# Substitutions in a minibinder against a bacterial DUF1874 domain-containing protein

The target, a DUF1874 domain-containing protein from bacteria: MEKSLPIAILNGAIITAEGEYSCRTISLEEAKQLVRSASNIISAVGHQATAEILTDLLETEVTLNRIDFQQETGQQALVFKLNSRPPEGVVLSRKEIEELGYQFQLLSKHL

The starting minibinder: SEYRFRVERVYDDNGKYYYAVYLMEDGNSYRQLIYEYDEDDDEYEYYYFDENGDYIYVERYRF

Here is the predicted structure of the unmutated complex.
Amino acid sequence: MEKSLPIAILNGAIITAEGEYSCRTISLEEAKQLVRSASNIISAVGHQATAEILTDLLETEVTLNRIDFQQETGQQALVFKLNSRPPEGVVLSRKEIEELGYQFQLLSKHL
Amino acid sequence: SEYRFRVERVYDDNGKYYYAVYLMEDGNSYRQLIYEYDEDDDEYEYYYFDENGDYIYVERYRF
């Protein structure tokens, strides 16, 4: 492939493309390194509060971009998951995010 | 550790569909969950099943 696909950033594992995937949990430091080393990223984060959380955590701008993301074969996605669903419309502080707990997963599409 | 799964769309006779996720283990697979978009609440609803096909619980996700 002449160009590498962008790394997608997702809030939750919302998968709308049929295929075969693999997924593994990665640390915050691994997530930051993945984003920092990527030539391009694409946000599929549809809420401003989540985009701000991710910008803070990843130390890289994650923009609001409410799209119906379709992962392509060979594309990686960084999935952010809060351990519990936050109240609608509420912006969580860094402390509140840490209290809820969160994880990052690397989602890869193989077919 | 890393796990593998397959995602398929499942259509009814009217062209409506939901997604099915099959967890793949050592050449075997089972339907771990299905999910569909709820237009009224603007969110996805995920229904989880055990290896026997019995329903366990539901989760809701937004973009």

All structures and outcomes described here are model predictions rather than experimental measurements.

## Trial 1: Y3L/Y35Q/F63P

On the binder's first strand, Y3 pairs backbones with target C23 and rests against it. Y35, on the third strand, touches target I15 and hydrogen-bonds to its backbone, while terminal F63 contacts target N11, I14 and R66. What happens with Y3L/Y35Q/F63P?

The combination is predicted to strengthen binding and becomes the current lead. L3 keeps the strand pairing, Q35 preserves the I15 contacts with a smaller hydrogen-bond donor, and P63 instead meets the backbone of target G46. The aromatic rings appear dispensable, though no single substitution can be credited.

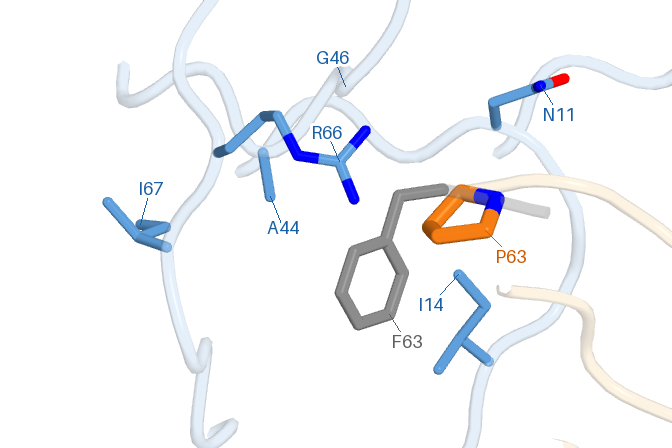
F63P near target N11, I14, G46 and R66, with the old side chain gray, the new one orange and target residues blue. Throughout, dashed lines are the polar contacts of just the one model drawn; the text follows the consensus of the predictions, so the two can differ.

## Trial 2: F5V/E8H/R62W

Binder F5 pairs with target Y21 and lies against target I15, Y21 and L107, while E8 only grazes target E18. In the binder's tail, R62 contacts target N11, H47 and the like-charged R85. How does F5V/E8H/R62W fare?

It underperforms badly in silico, and the current lead stands. V5 retains only Y21, H8 remains peripheral, and W62 leaves H47 for target L82 and S84 through P86. Valine may be too short or tryptophan too bulky, but their effects cannot be separated.

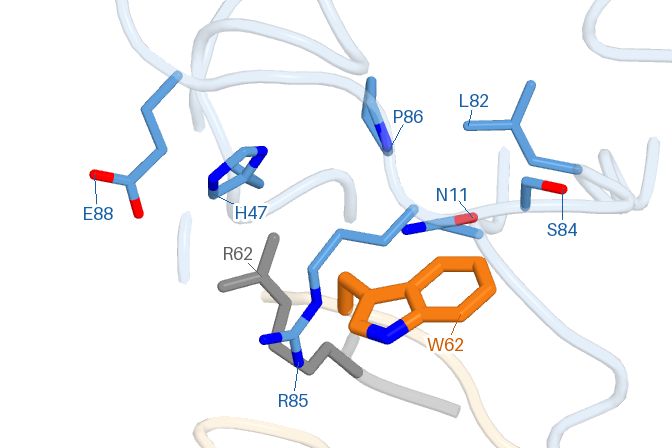
R62W among target N11, H47, L82, S84, R85 and P86.

## Trial 3: R4I/R9G/P63N

Binder R4 skims target Y21, S22 and H110. Farther along the strand, R9 leans on target E18 and bonds to it through its own backbone, while P63 bonds to target G46. What does R4I/R9G/P63N do?

These substitutions are predicted to diminish binding sharply and are dropped. I4 makes little contact, G9 keeps only the backbone bond, and N63 bonds to target G46 and H47. Adding glycine and removing proline both free the backbone, which may make the bound shape costlier to hold.

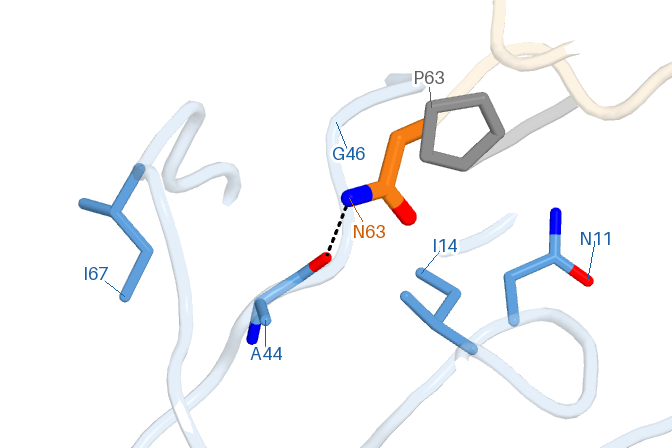
P63N beside target N11, I14, A44 and G46.

## Trial 4: Q35R/Y46L

Binder Q35 and Y46, on adjacent strands, hydrogen-bond to the backbone of a target loop at I15 and A13, respectively. What follows from Q35R/Y46L?

The calculation disfavors the pair, leaving the current lead in place. Both hydrogen bonds vanish, and the new side chains hardly reach the loop. Leucine has no polar group, and arginine is probably ill-shaped for this spot, so the loop's backbone may be left short of partners.

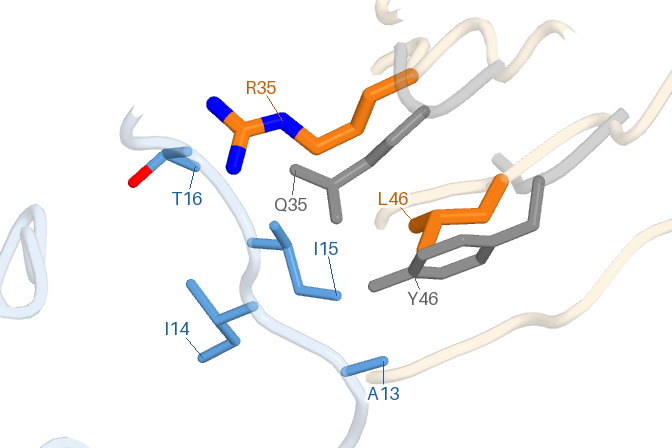
Q35R/Y46L next to target A13, I14, I15 and T16.

## Trial 5: V7F

Binder V7 pairs with target G19 and nestles against target I15, E18 and Y21. What is the effect of V7F?

Binding is predicted to weaken, so valine stays. F7 keeps the pairing and touches target I15, T16, A17 and Y21. However, binder Y19 loses its packing against I15 and A17, and binder Q35 loses its bond to I15. The large ring seems to crowd out its neighbors.

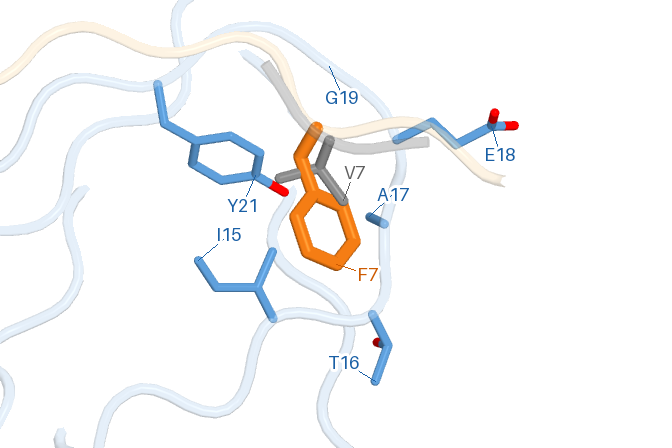
V7F among target I15, T16, A17, G19 and Y21.

## Trial 6: F5L/Y46N

Binder F5 pairs with target Y21 and covers the hydrophobic patch of target I15, Y21 and L107, while Y46 bonds to the backbone of target A13. How does F5L/Y46N compare?

This design outperforms the current lead in silico and replaces it. L5 keeps the pairing but gives up the packing, and N46 preserves the A13 bond. Binder Q35 also bonds to A13, and binder E59 forms a salt bridge with target K81. Smaller side chains may let the binder settle closer to the loop, though neither substitution is tested alone.

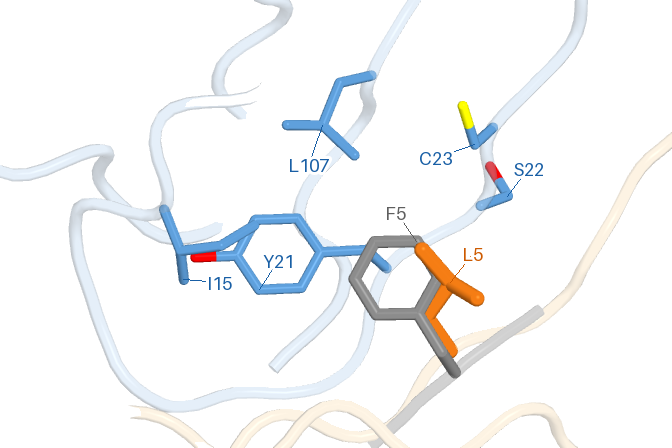
F5L near target I15, Y21, C23 and L107.

## Trial 7: Y19V

Y19, on the binder's second strand, lies against target I15 and A17 and hydrogen-bonds to the backbone of target T16. What does Y19V bring?

Valine is predicted to boost binding, and this design becomes the current lead. V19 scarcely touches the target, but binder R9 now bonds to the T16 backbone, binder Y44 reaches T16, and binder Y61 reaches target A13. Removing the ring plausibly makes room for other residues to engage the loop, and valine suits a β-strand.

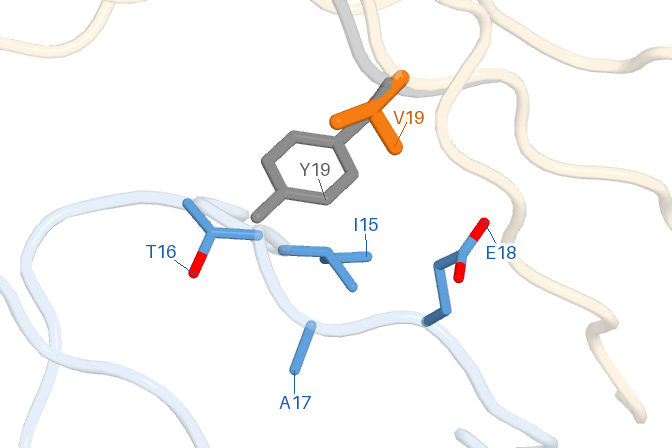
Y19V beside target I15, T16, A17 and E18.

## Trial 8: L5Q/R6Q

Binder L5 pairs its backbone with target Y21, and neighboring R6 just brushes target G19. How does L5Q/R6Q turn out?

It underperforms in silico and is set aside. Q5 maintains the pairing, and Q6 adds a hydrogen bond to the G19 backbone, so the contacts offer no clear explanation. A polar amide may sit poorly beside the target's hydrophobic patch, or losing arginine may matter next to acidic target E20.

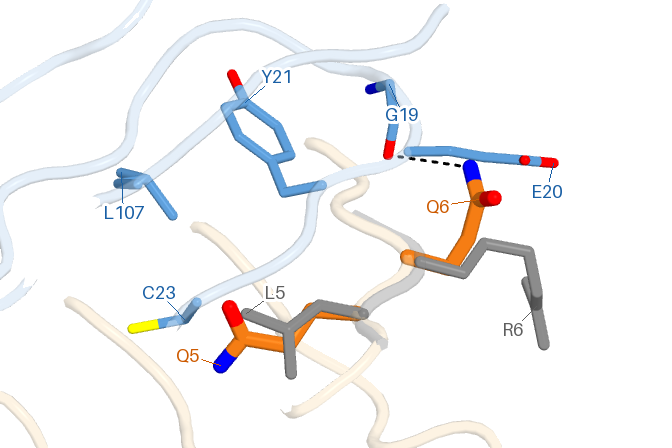
L5Q/R6Q alongside target G19, E20, Y21 and L107.

## Trial 9: R9I

Binder R9 hydrogen-bonds to the backbone of target T16, and both rests on and bonds to target E18. What comes of R9I?

Isoleucine is disfavored by the calculation, so arginine remains. I9 keeps the E18 contacts and adds target A17, but cannot bond to T16. Binder Y44 also loses T16, and binder Y61 loses target A13. A long side chain with a polar tip probably suits this acidic stretch better than a short hydrocarbon.

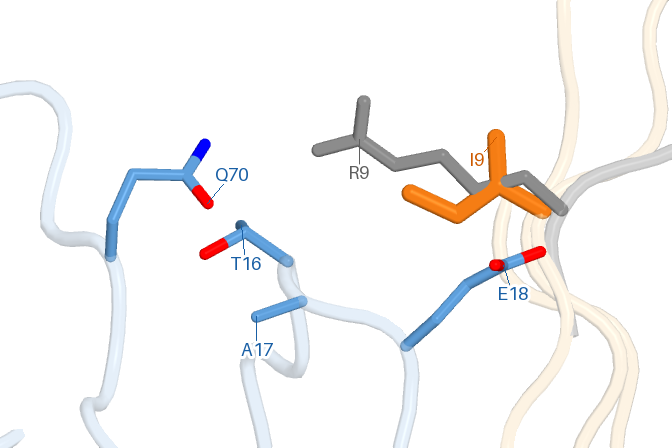
R9I near target T16, A17 and E18.

## Trial 10: L3I/L5M/R62H

Binder L3 and L5 pair their backbones with target C23 and Y21. R62 contacts target N11 and H47 and sits against positively charged target R85. What happens with L3I/L5M/R62H?

The trio is predicted to weaken binding and is not kept. Both pairings survive, and M5 adds packing on Y21. H62 retains N11 and H47 but leaves R85, while binder Y61 shifts from target A13 and I14 to N11. The packing lost at the tail may outweigh any relief from charge repulsion.

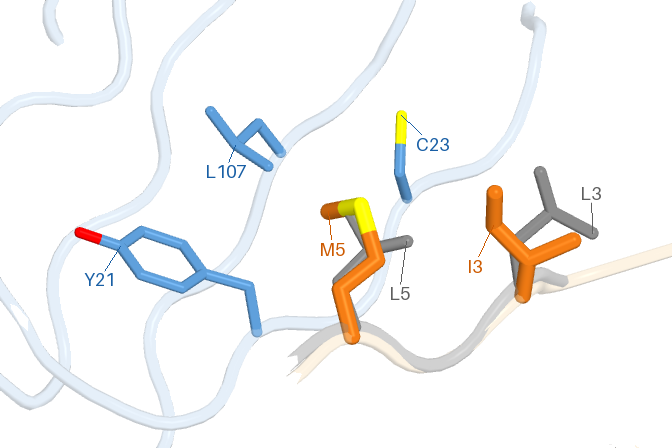
L3I/L5M beside target Y21, C23 and L107.

## Trial 11: R9Y/R62Y/P63R

Binder R9 engages target T16 and E18, and R62 touches target N11, H47 and R85. P63 now bonds through its backbone to H47 and rests on target R66. How does R9Y/R62Y/P63R fare?

The current lead holds, as this variant underperforms in silico. The tyrosines largely reproduce the arginines' contacts. R63 gains a salt bridge with target D68, but loses the H47 bond and brings positive charge close to R66. Binder Y44 and Y61 also lose some loop packing, so several causes are possible.

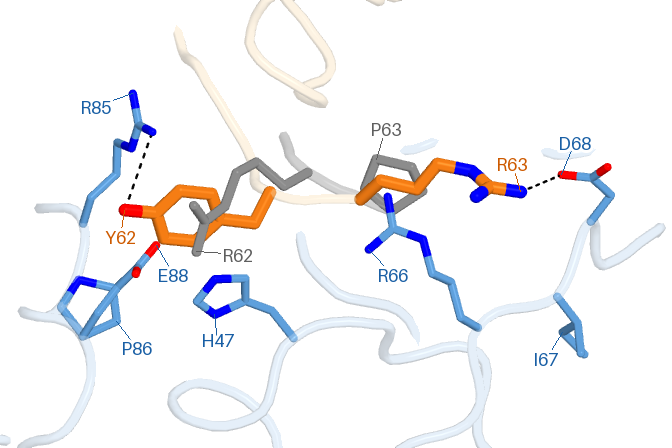
R62Y/P63R among target H47, R66, D68 and R85.

## Trial 12: V7Q

Binder V7 sits against target I15, E18 and Y21 while pairing with target G19. What does V7Q do?

Glutamine is predicted to diminish binding greatly and is rejected. Q7 keeps those contacts and adds hydrogen bonds to the backbone of target I15, T16 and E18. Yet binder N46 loses its bond to target A13, and binder Y44 and Y61 lose some loop packing. Like phenylalanine, glutamine may be too large here, and burying its amide probably carries a further cost.

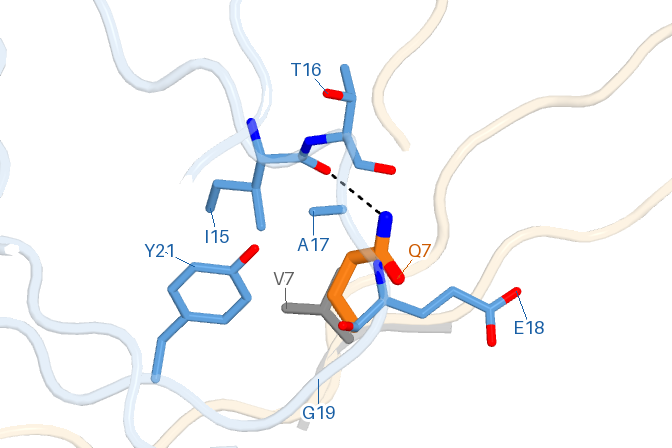
V7Q among target I15, T16, E18, G19 and Y21.

## Trial 13: Q35F

The amide of binder Q35 hydrogen-bonds to the backbone of target I15. What is the result of Q35F?

The calculation strongly disfavors it, and glutamine stays. F35 lies across target I14, I15 and T16 but cannot make the hydrogen bond, and binder N46 loses its own to target A13. Tyrosine and glutamine both reach the I15 backbone whereas arginine and phenylalanine do not, suggesting that a well-placed polar group matters more than hydrophobic coverage.

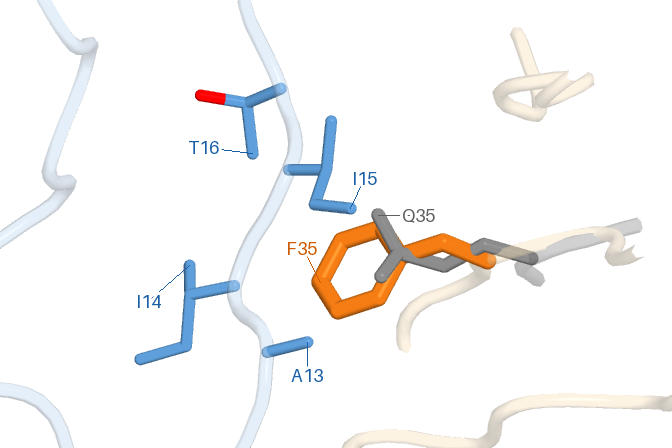
Q35F beside target A13, I14, I15 and T16.

## Trial 14: L5E/E8D/D42G

Binder L5 pairs with target Y21, E8 lightly touches target E18, and D42, on the fourth strand, forms a salt bridge with target R66. What follows from L5E/E8D/D42G?

Predicted binding weakens drastically, and the current lead is retained. The model cannot place this binder reliably, so its contacts are unknown. A charge beside the hydrophobic patch, the removal of the salt-bridging aspartate and a more flexible strand could each contribute.

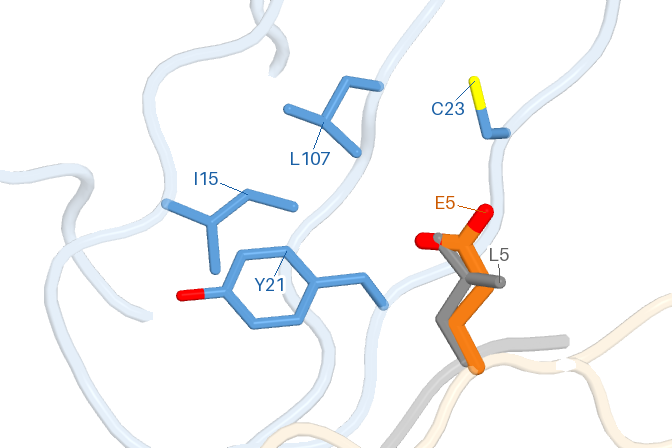
L5E near target I15, Y21, C23 and L107.

## Trial 15: E2P

Near the binder's N-terminus, E2 hydrogen-bonds to target S22 and touches both S22 and target R24. How does E2P compare?

Predicted binding is essentially unchanged, and the current lead keeps E2. P2 touches only R24, while binder R62 gains a salt bridge with target E88. The S22 bond may be worth little at this exposed end, or the changes may offset each other.

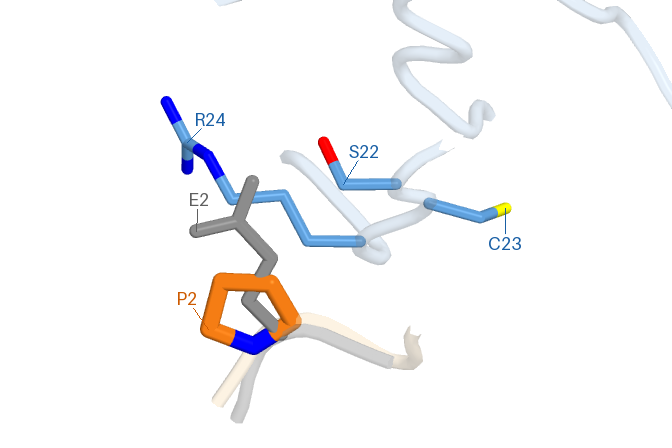
E2P next to target S22, C23 and R24.

## Trial 16: Y55F/P63R

Y55 sits in a binder loop with no lasting target contact, while P63 bonds to target H47 and rests on target R66. What does Y55F/P63R bring?

The pair underperforms in silico and is discarded. F55 also stays clear of the target. As in trial 11, R63 trades the H47 bond for a salt bridge with target D68 and lies close to like-charged R66. That makes P63R the likelier cause, although Y55F could affect the binder's fold.

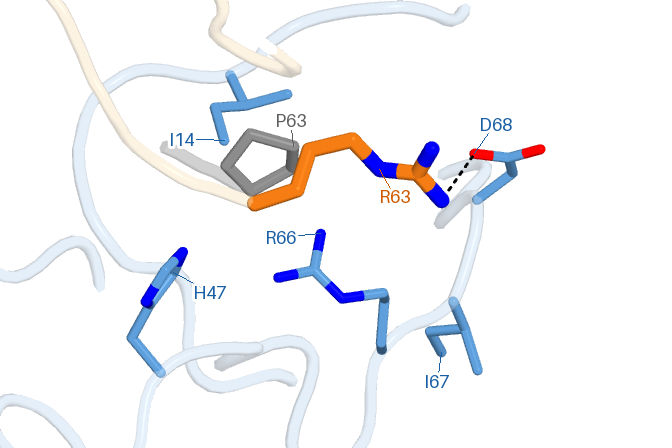
P63R among target H47, R66 and D68.

## Trial 17: Y44N

Y44, on the binder's fourth strand, lies against target I14 and T16. What happens with Y44N?

Asparagine is predicted to weaken binding, so tyrosine is kept. N44 makes no persistent contact with the target. It is probably too short and polar to replace the ring's cover over I14, and small gains at the binder's tail do not appear to compensate.

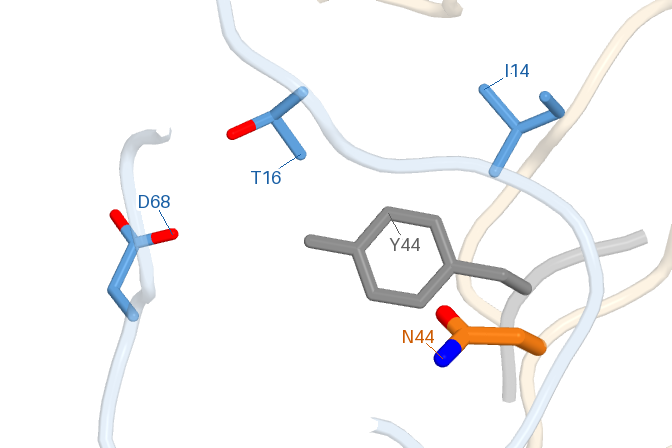
Y44N near target I14, T16 and D68.

## What the target wants from a binder

The best design comes from trial 7 and carries Y3L/F5L/Y19V/Y35Q/Y46N/F63P. It far outperforms the starting design in silico, and its interface is predicted with confidence.

Its sequence: SELRLRVERVYDDNGKYYVAVYLMEDGNSYRQLIQEYDEDDDEYENYYFDENGDYIYVERYRP

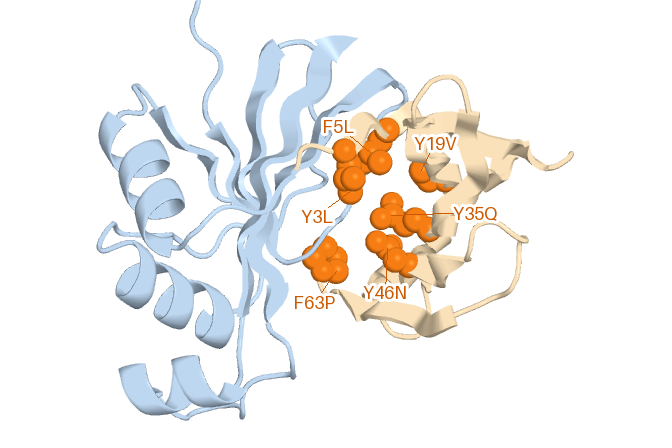
The final complex, with the target pale blue, the binder pale orange and side chains that differ from the start shown as orange spheres.

The predictions favor a binder strand that pairs with the target's edge, with binder positions 3, 5 and 7 opposite target C23, Y21 and G19. Position 7 does best with compact, hydrophobic valine. Leucine serves at 3 and 5, though these are only changed alongside other substitutions. Position 2 tolerates proline.

Around the target loop from A13 to E18, the calculation favors polar side chains that reach the backbone: binder R9 for T16, Q35 for I15 and N46 for A13. Binder Y44 and Y61 supply aromatic cover for I14, while small V19 appears to leave room for its neighbors.

Binder D42, E43 and E59 form modelled salt bridges with target R66, R85 and K81, although their individual worth is untested. Binder R62 and P63 seat the tail near target N11, H47 and R66, and every combination replacing either one is disfavored.

The predictions argue against large or polar residues at binder position 7, tyrosine at 19, phenylalanine at 35, isoleucine at 9 and asparagine at 44. Less certainly, they discourage polar residues at 5 and positive charge at 63. Added contacts at one position are a poor guide, since they often come at the expense of neighboring residues' hold on the target loop.